Reading an antibody interface with a coil-containing protein, swap by swap

The surface in question, on a target known as coil containing protein, is mostly helical, with some loops and a little strand, and it mixes hydrophobic side chains with charged ones. The binder is an antibody Fv, made of a heavy chain (HC) and a light chain (LC). Every structure and every effect on binding described here comes from computation, and none from measurement.

Target sequence: MAIKTLNKYRDSKGEEHLIAEMKTAKLTKAYQSNFAKLKTVKRAIKVKGYANPVQERRVKELDLVVKSLKAELVIRNPFDLDGILNHGI

Starting binder: VH: EVQLVESGGGLVQPGGSLKLSCAASGFNLRIYFYHWVRQASGKGLEWVGRIESKAADYATAYAASMRGRLTISRDDSKNTAFLQMNSLKSDDTAMYYCVIQRSPESTQWGQGTLVTVSS VL: DIVMTQSPLSLSVTPGEPASISCRSSQSLLVFDEFTMLEWYLQKPGQSPQPLIYLASDRFSGVPDRFSGSGSGTDFTLKIIRVEAEDAGTYYCMQSLQPPFTFGQGTRLEIK

A model of the two together, with the target as the first chain:
């Protein structure tokens, strides 16, 4: 069963990109940045001991974005994929 | 569904050159990768190289045994990939398959084109 | 280069009986503790290879559910629960973790 993923990504400038057409360097940076954001929100929830509705939605949104960018990186299988995906862990 | 037709195979002398073509038809092929895989008669499969999409700056990778003698290129306006082979040796004799791939689950193989290197 | 080793290299099976083909890699094919970069292909006599399995266990579209892949890290298995005559051919595993991508030697499946 294929993982549900987005076909578009909105960057920090508000511009939409087709994920399949994003340059690999930009895709890598987008993945790593959004993965770091996801970790930050999850860490804040863990410290507080619960998630409010805003945080719950944010985690779901970031998780979907991260999964979508990761799926494209796996498709492309760039050199050192494991290093790319584990960056900032 | 993607359809592939390889062409350009034939008989060539050792030291010669040959350019193979892989003509593809289908939707939005500019995001697909092209691989070349070869198979000597009665032998197993050997990956030769690949060319990635424009989004990956058409990055190429090659098998070590082939590095320096092969160039993979593509022309997205014609939905065609190419394998330029130089300094051909008798052990390059094989069926050469084009493989187009968007993702592991959407891989398509052509029927192959035969290259024979013989004096 | 990642070495892929298949066993057996030849297998003869009675129709309706199970078949099992092993593949071993010289290093782990696991990425991010999530993706196992292994594929299985079937080459029927006189044909080009056709994909069967990706990510070690996922069937390509149109592949019958009698085919299943399993395994982790370095040891992988392709199983056919009830072999049919149309399953005859040579089966290859392939690692897709890193270039150069490499195939096993192949396992020839004959139907008795």
């Amino acid at each position: 069963m294929a993982i549900k993923t987005l076909n578009k990504y909105r960057d920090s400038k508000g511009e939409e990109h087709l994920i399949a057409e994003m340059k690999t360097a930009k895709l890598t940076k987008a993945y790593q940045s959004n993965f770091a954001k996801l970790k930050t929100v999850k860490r804040a929830i863990k410290v507080k001991g619960y998630a409010n509705p805003v945080q719950e939605r944010r985690v779901k949104e970031l998780d979907l974005v991260v999964k979508s960018l990761k799926a494209e990186l796996v498709i492309r299988n760039p050199f050192d994929l494991d290093g790319i995906l584990n960056h900032g862990i | 569904e993607v359809q592939l037709v390889e062409s350009g195979g034939g008989l060539v002398q050792p030291g010669g050159s040959l350019k193979l073509s892989c003509a593809a038809s289908g939707f939005n092929l500019r995001i697909y990768f092209y691989h070349w895989v070869r198979q000597a008669s009665g032998k197993g499969l050997e990956w030769v190289g690949r060319i990635e999409s424009k989004a990956a700056d058409y990055a190429t990778a090659y098998a070590a045994s082939m590095r320096g003698r092969l160039t993979i290129s593509r022309d997205d306006s014609k939905n065609t990939a190419f394998l330029q082979m130089n300094s051909l040796k008798s052990d390059d004799t094989a069926m050469y398959y084009c493989v187009i791939q968007r993702s592991p689950e959407s891989t398509q193989w052509g029927q192959g084109t035969l290259v024979t290197v013989s004096s | 280069d990642i070495v892929m080793t298949q066993s057996p290299l030849s297998l003869s099976v009675t129709p309706g009986e199970p078949a099992s083909i092993s593949c071993r890699s010289s290093q782990s094919l696991l990425v991010f503790d999530e993706f196992t970069m292994l594929e299985w292909y079937l080459q029927k006599p006189g044909q080009s290879p056709q994909p069967l399995i990706y990510l070690a266990s996922d069937r390509f579209s149109g592949v019958p559910d009698r085919f299943s892949g399993s395994g982790s890290g370095t040891d992988f298995t392709l199983k056919i629960i009830r072999v049919e005559a149309e399953d005859a051919g040579t089966y290859y595993c392939m690692q897709s973790l890193q270039p150069p991508f490499t195939f096993g030697q192949g396992t020839r499946l004959e139907i008795k």

Numbering runs sequentially along each chain. Binder residues always carry HC or LC, and untagged residues belong to the target. Each variant is compared with the parent sequence, meaning the best design up to that point.

The starting binder has no reliably modelled position on the target, so HC A56, in CDR-H2, has no known partner. Is HC A56R tolerated without loss of predicted affinity? No, predicted affinity falls. The variant cannot be placed reliably either, so no contact explains the loss. The swap is dropped.

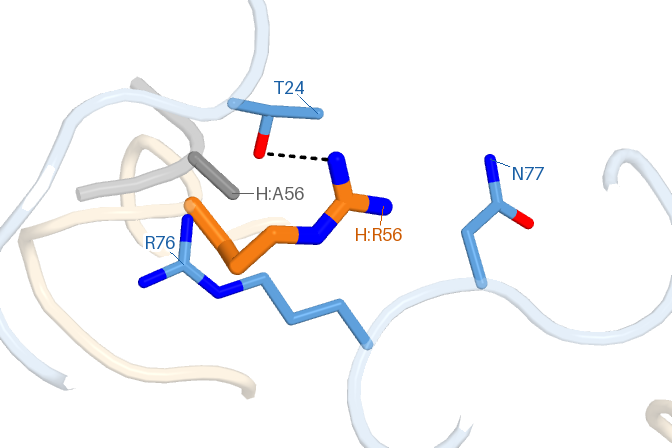
HC A56R near target T24, R76 and N77, with the old side chain gray, the new one orange and target residues blue, as in all the close-ups. These views use one predicted model apiece and draw its polar contacts as dashes; the discussion ignores those that don't recur across predictions.

HC P104, in CDR-H3, likewise has no assignable contacts. Is HC P104L expected to increase affinity? Yes, a large increase is expected. The binder now settles into a credible pose, with the leucine against helical A71 and I75. Leucine probably supplies a hydrophobic anchor, and removing proline may also free the loop's backbone. This variant becomes the parent sequence.

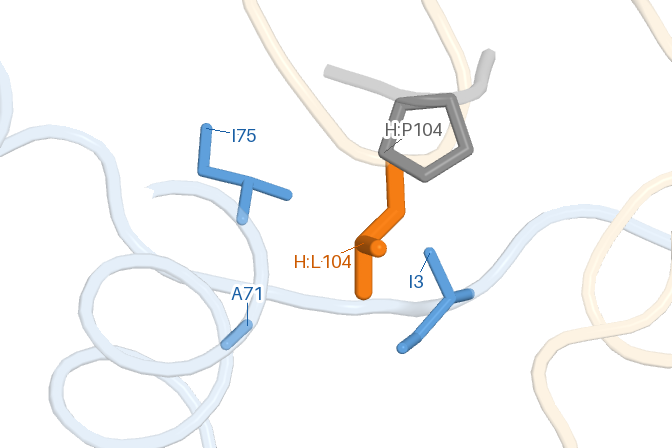
HC P104L with target I3, A71 and I75, the old binder laid onto the new pose.

HC N28, in CDR-H1, grazes L18 and E21, while LC D58, in CDR-L2, grazes M1 and I3. What is the predicted outcome of HC N28T with LC D58Q? No meaningful shift. The threonine finds no lasting partner, whereas the glutamine lies against A2 and I3 and hydrogen-bonds to the backbone of M1, A2 and I3. Either the effects cancel or these peripheral contacts count for little. Neither swap is kept.

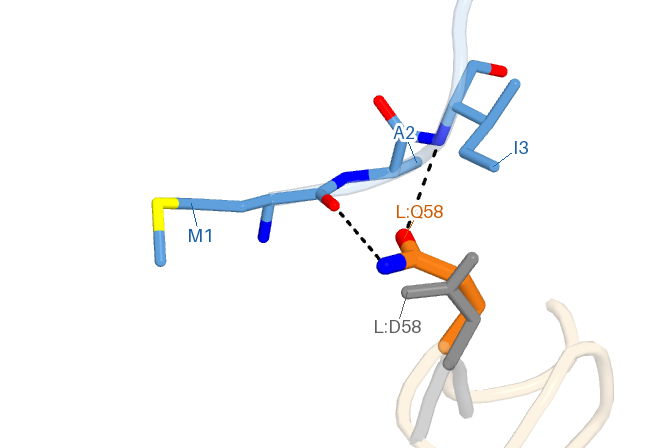
LC D58Q with target M1, A2 and I3.

Near the lightly engaged HC N28, HC I31 rests against L18, A20 and E21. Does a variant with HC N28R and HC I31T bind more tightly than the parent sequence? Yes, tighter binding is predicted. The arginine takes over contact with L18, and the threonine keeps A20 and E21. A long side chain may reach L18 better, and a small polar one may suit the neighborhood of E21, but the credit cannot be divided. Both swaps are carried forward.

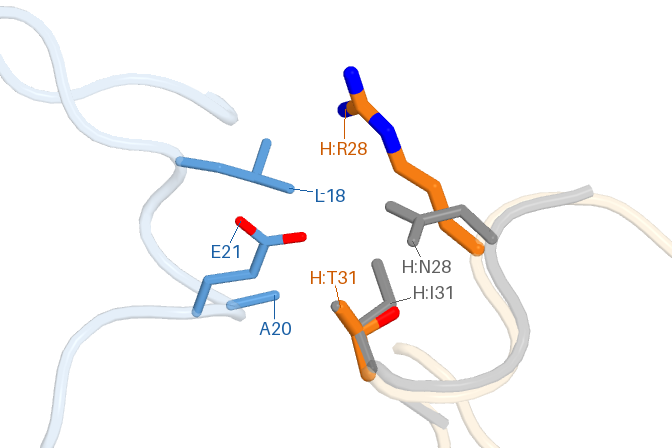
HC I31T and HC N28R with target L18, A20 and E21.

HC T31 now sits against A20 and E21, and HC Q101, in CDR-H3, only brushes I75. How would you describe the predicted impact of HC T31A with HC Q101I? Strongly negative, most likely. The binder no longer has a dependable pose. Alanine may be too small, or branched isoleucine may distort CDR-H3, but there are no contacts to settle the matter. Both are discarded.

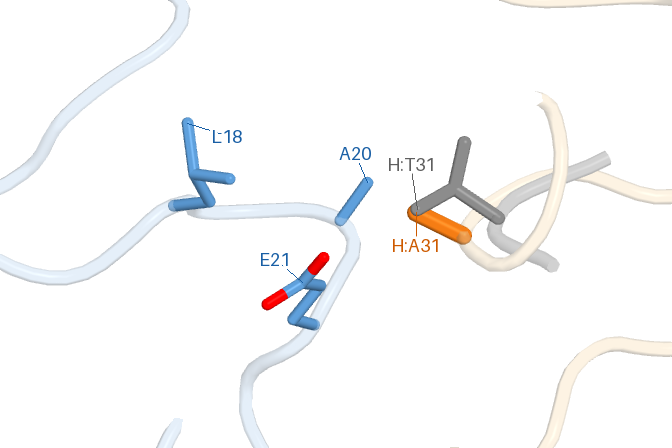
HC T31A with target L18, A20 and E21.

HC A56 lies against R76, and HC L104 against A71 and I75. Would HC A56E with HC L104F disrupt binding? Yes, severe disruption is predicted, and the pose becomes uncertain. Glutamate beside an arginine sounds attractive, as does more hydrophobic bulk, yet either could overfill a snug site. Which is responsible is unknown, and the parent sequence stays.

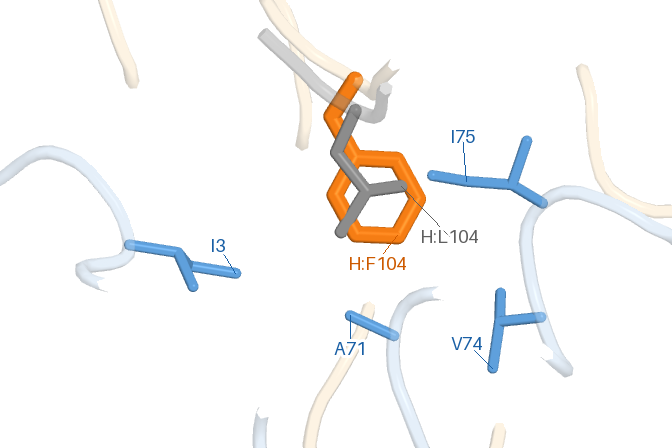
HC L104F with target I3, A71, V74 and I75.

LC F35, in CDR-L1, covers K67, K70, A71 and V74, while LC D58 skims M1 and I3. Is LC F35N with LC D58E tolerated? No, much of the predicted affinity is lost. The asparagine only grazes I3 and K70, and the glutamate hydrogen-bonds to the A2 backbone. HC A55 loses its hydrogen bond to T24, and HC E105 and LC Y54 lose contacts with I3. Stripping the ring from the helix is the likelier cause, though this pair cannot prove it. Neither swap is retained.

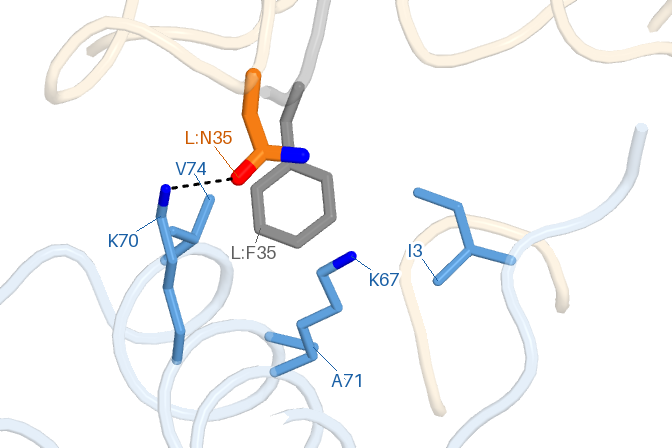
LC F35N with target I3, K67, K70, A71 and V74.

HC T31 touches A20 and E21, and HC R102, in CDR-H3, touches A20 and forms a salt bridge with E72. Is HC T31L with HC R102G expected to increase affinity? No, a large decrease is expected. Leucine keeps the threonine's partners, but glycine merely brushes I75, and contacts with I3 from HC E105 and LC Y54 disappear. Suspicion falls on the missing salt bridge and a floppier loop, although the leucine may contribute. The pair is set aside.

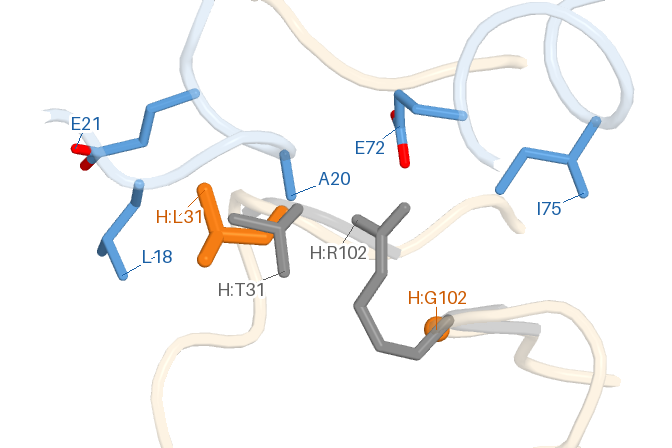
HC T31L and HC R102G with target L18, A20, E21, E72 and I75.

HC E52, in CDR-H2, lies against R76 without forming a salt bridge. What is the predicted outcome of HC E52L? An improvement. Leucine keeps the R76 contact, while HC L104 gains V74 and LC F32 gains Y31 and L73. Hydrogen bonds from HC R50 to I75 and from HC A55 to R76 are given up. Leucine plausibly suits the hydrocarbon stretch of the arginine and avoids the cost of shielding a charge from water. This becomes the parent sequence.

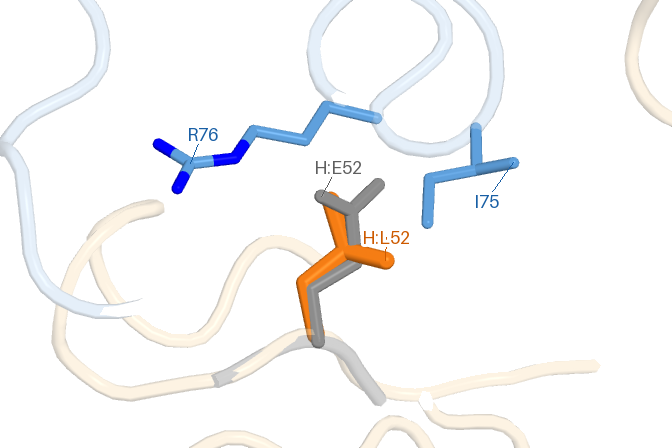
HC E52L with target I75 and R76.

LC Y54, a framework residue, rests on I3 and hydrogen-bonds to its backbone. Does the LC Y54N variant bind more tightly? No, binding is predicted to be weaker. Asparagine makes no lasting target contact, HC R102 loses A20 and E72, and HC L104 loses V74. Tyrosine's reach seems to hold the target's N-terminus and may also brace CDR-H3, so it stays.

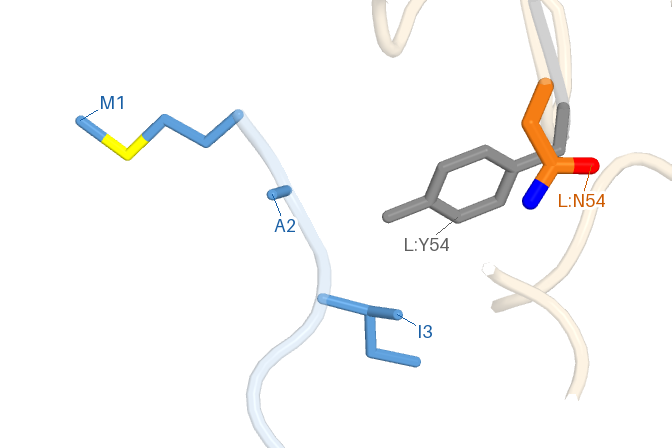
LC Y54N with target M1, A2 and I3.

LC L97, in CDR-L3, meets N77 through a hydrogen bond involving backbone. How would you describe the predicted impact of LC L97F? Negligible, most likely. Phenylalanine has no persistent partner on the target, which suggests that the lost bond is worth little. The parent sequence is unchanged.

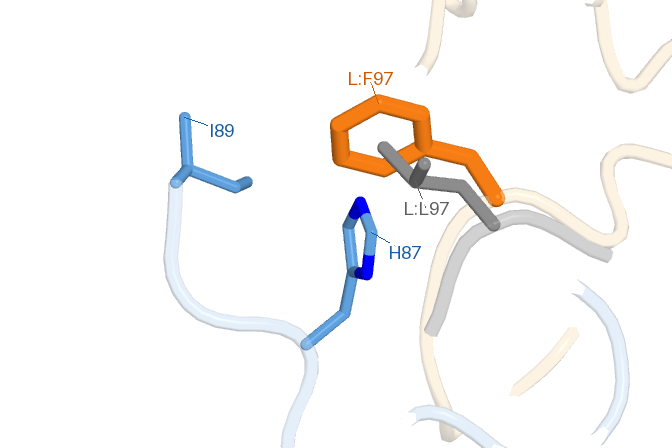
LC L97F with target H87 and I89.

HC A55, in CDR-H2, sits against E21 and shares a backbone-to-backbone hydrogen bond with T24. Would HC A55D disrupt binding? Yes, it is predicted to do so badly. Aspartate stays against E21 but trades the T24 bond for one with R76, and HC R30 gains contact with E21. The salt bridge from HC D57 to K23 breaks, HC L104 loses V74, and LC F101 loses N77. An acid pressed against another acid probably pushes the loop out of register. Alanine is retained.

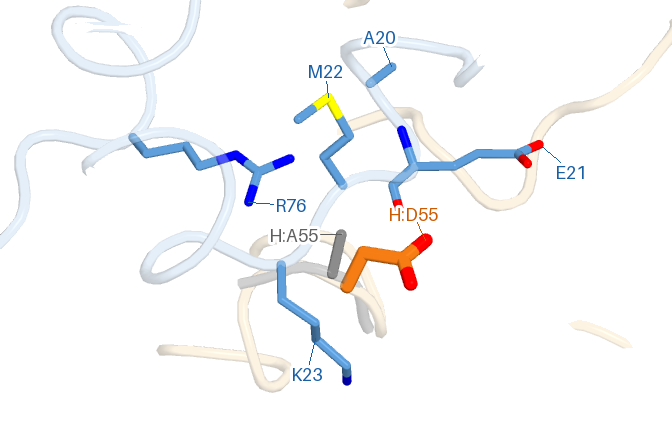
HC A55D with target A20, E21, M22, K23 and R76.

HC F33, in CDR-H1, lies across I75 and R76. Is HC F33G tolerated without loss of affinity? No, a loss is predicted. Glycine has no steady hold on the target, and HC R102 loses A20 and E72, although HC T31 gains a hydrogen bond to E21. Removing the ring likely leaves a hollow that one new bond cannot make up for. The swap is rejected.

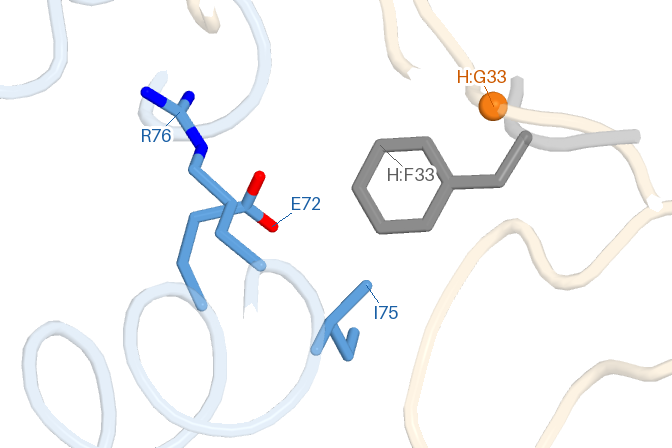
HC F33G with target E72, I75 and R76.

LC F35 now contacts I3, K67, K70, A71 and V74, and LC P99, in CDR-L3, rests on N77. Is LC F35Y with LC P99S expected to increase affinity? No, a decrease is expected. Tyrosine keeps only K70 and V74, and serine hardly reaches N77. HC L104 also loses A71 and V74, and HC R102 loses A20. The added hydroxyl may fit poorly against the helix, or serine may loosen its loop. Neither swap is adopted.

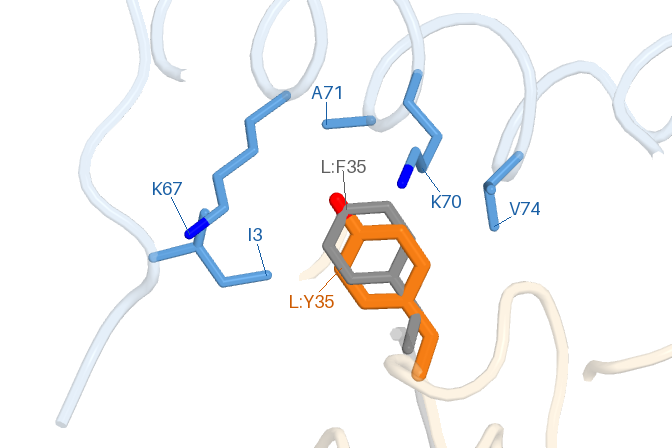
LC F35Y with target I3, K67, K70, A71 and V74.

LC F32, in CDR-L1, spreads over Y31, K70, L73, L81, I84 and L85. What is the predicted outcome of LC F32V? No meaningful shift. Valine keeps only L85. The salt bridge from LC E34 to K67 also goes, as do the contacts of HC L104 with V74 and LC F101 with N77. The contacts do not explain why so much loss costs so little. The parent sequence stands.

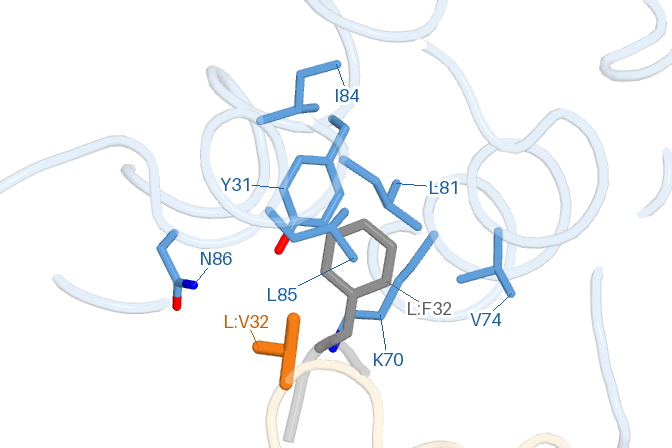
LC F32V with target Y31, K70, V74, L81, I84 and L85.

HC R28 lies against L18. Does the HC R28K variant bind more tightly? No, predicted binding is essentially unchanged. Lysine only skims L18 and E21, so a close fit here appears unnecessary, at least with a long, positive side chain. Arginine remains.

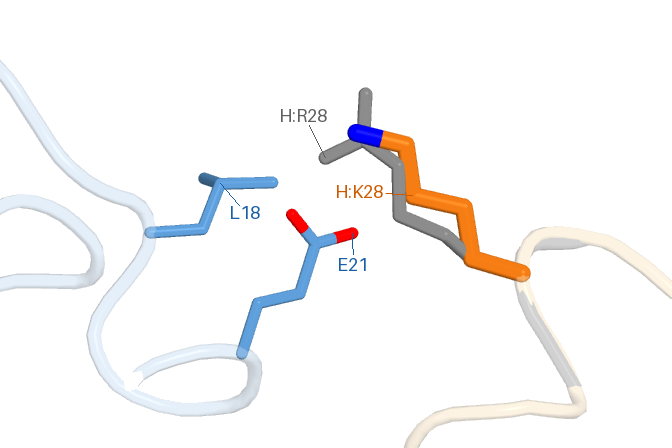
HC R28K with target L18 and E21.

LC D58 now rests on M1. How would you describe the predicted impact of LC D58E alone? Negligible, most likely. Glutamate contacts I3 instead, and the swap is not kept. The position seems permissive, which points to LC F35N as the main cause of the earlier paired loss, although the parent sequence has changed since then.

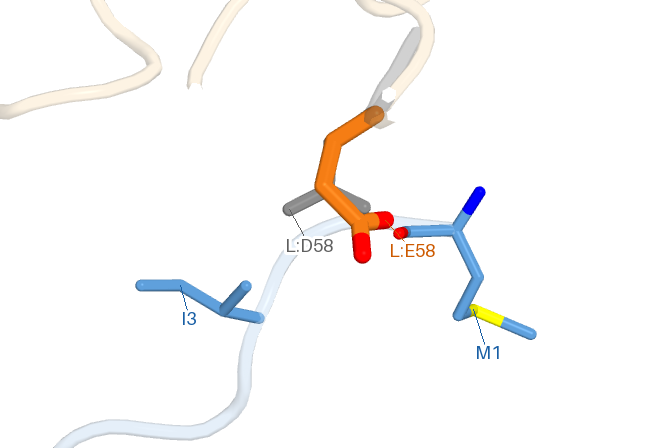
LC D58E with target M1 and I3.

LC F32 still covers Y31, K70, L73, L81, I84 and L85. Would LC F32M disrupt binding? No, modelled binding looks undisturbed. Like valine, methionine keeps only L85, and the same contacts elsewhere are lost. Together the two variants suggest that this ring's broad footprint is dispensable, though with no gain the phenylalanine stays.

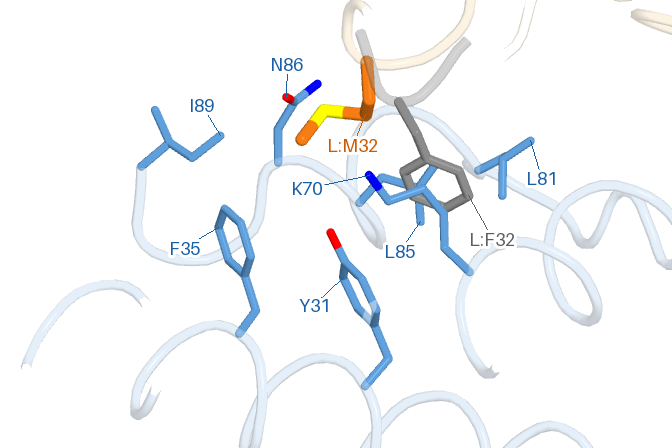
LC F32M with target Y31, K70, L81, L85 and I89.

The best design overall carries HC N28R, HC I31T, HC E52L and HC P104L, with the light chain unaltered. It has a confidently modelled interface and is predicted to bind far better than the starting binder.

Final binder: VH: EVQLVESGGGLVQPGGSLKLSCAASGFRLRTYFYHWVRQASGKGLEWVGRILSKAADYATAYAASMRGRLTISRDDSKNTAFLQMNSLKSDDTAMYYCVIQRSLESTQWGQGTLVTVSS VL: DIVMTQSPLSLSVTPGEPASISCRSSQSLLVFDEFTMLEWYLQKPGQSPQPLIYLASDRFSGVPDRFSGSGSGTDFTLKIIRVEAEDAGTYYCMQSLQPPFTFGQGTRLEIK

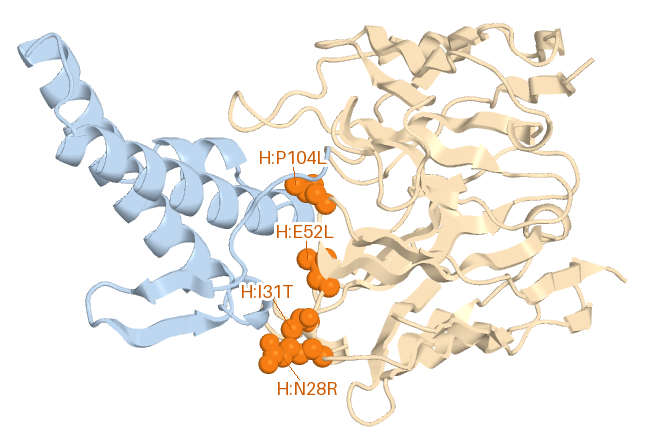
The whole final complex, with the target pale blue, the binder pale orange and the side chains that differ from the start as orange spheres.

The predictions favor hydrophobic cover for the helix running from A71 to R76. That means leucine at HC 104 against A71 and I75, leucine at HC 52 against R76, and phenylalanine at HC 33 across I75 and R76. Phenylalanine at LC 35 and arginine at HC 102, paired with E72, also look worth keeping, though both are tested only alongside other swaps. At the edges, the predictions favor tyrosine at LC 54 for I3, a small uncharged alanine at HC 55 beside E21, and the combination of arginine at HC 28, or equally lysine, with threonine at HC 31.

The predictions argue against an acid at HC 55 and against trading the rings at HC 33, LC 35 or LC 54 for small side chains. Less certainly, they discourage extra bulk at HC 56 or HC 104. LC 32, LC 58 and LC 97 accept the replacements tried with little predicted effect, a reminder that a residue can touch a great deal of the target without carrying the interface.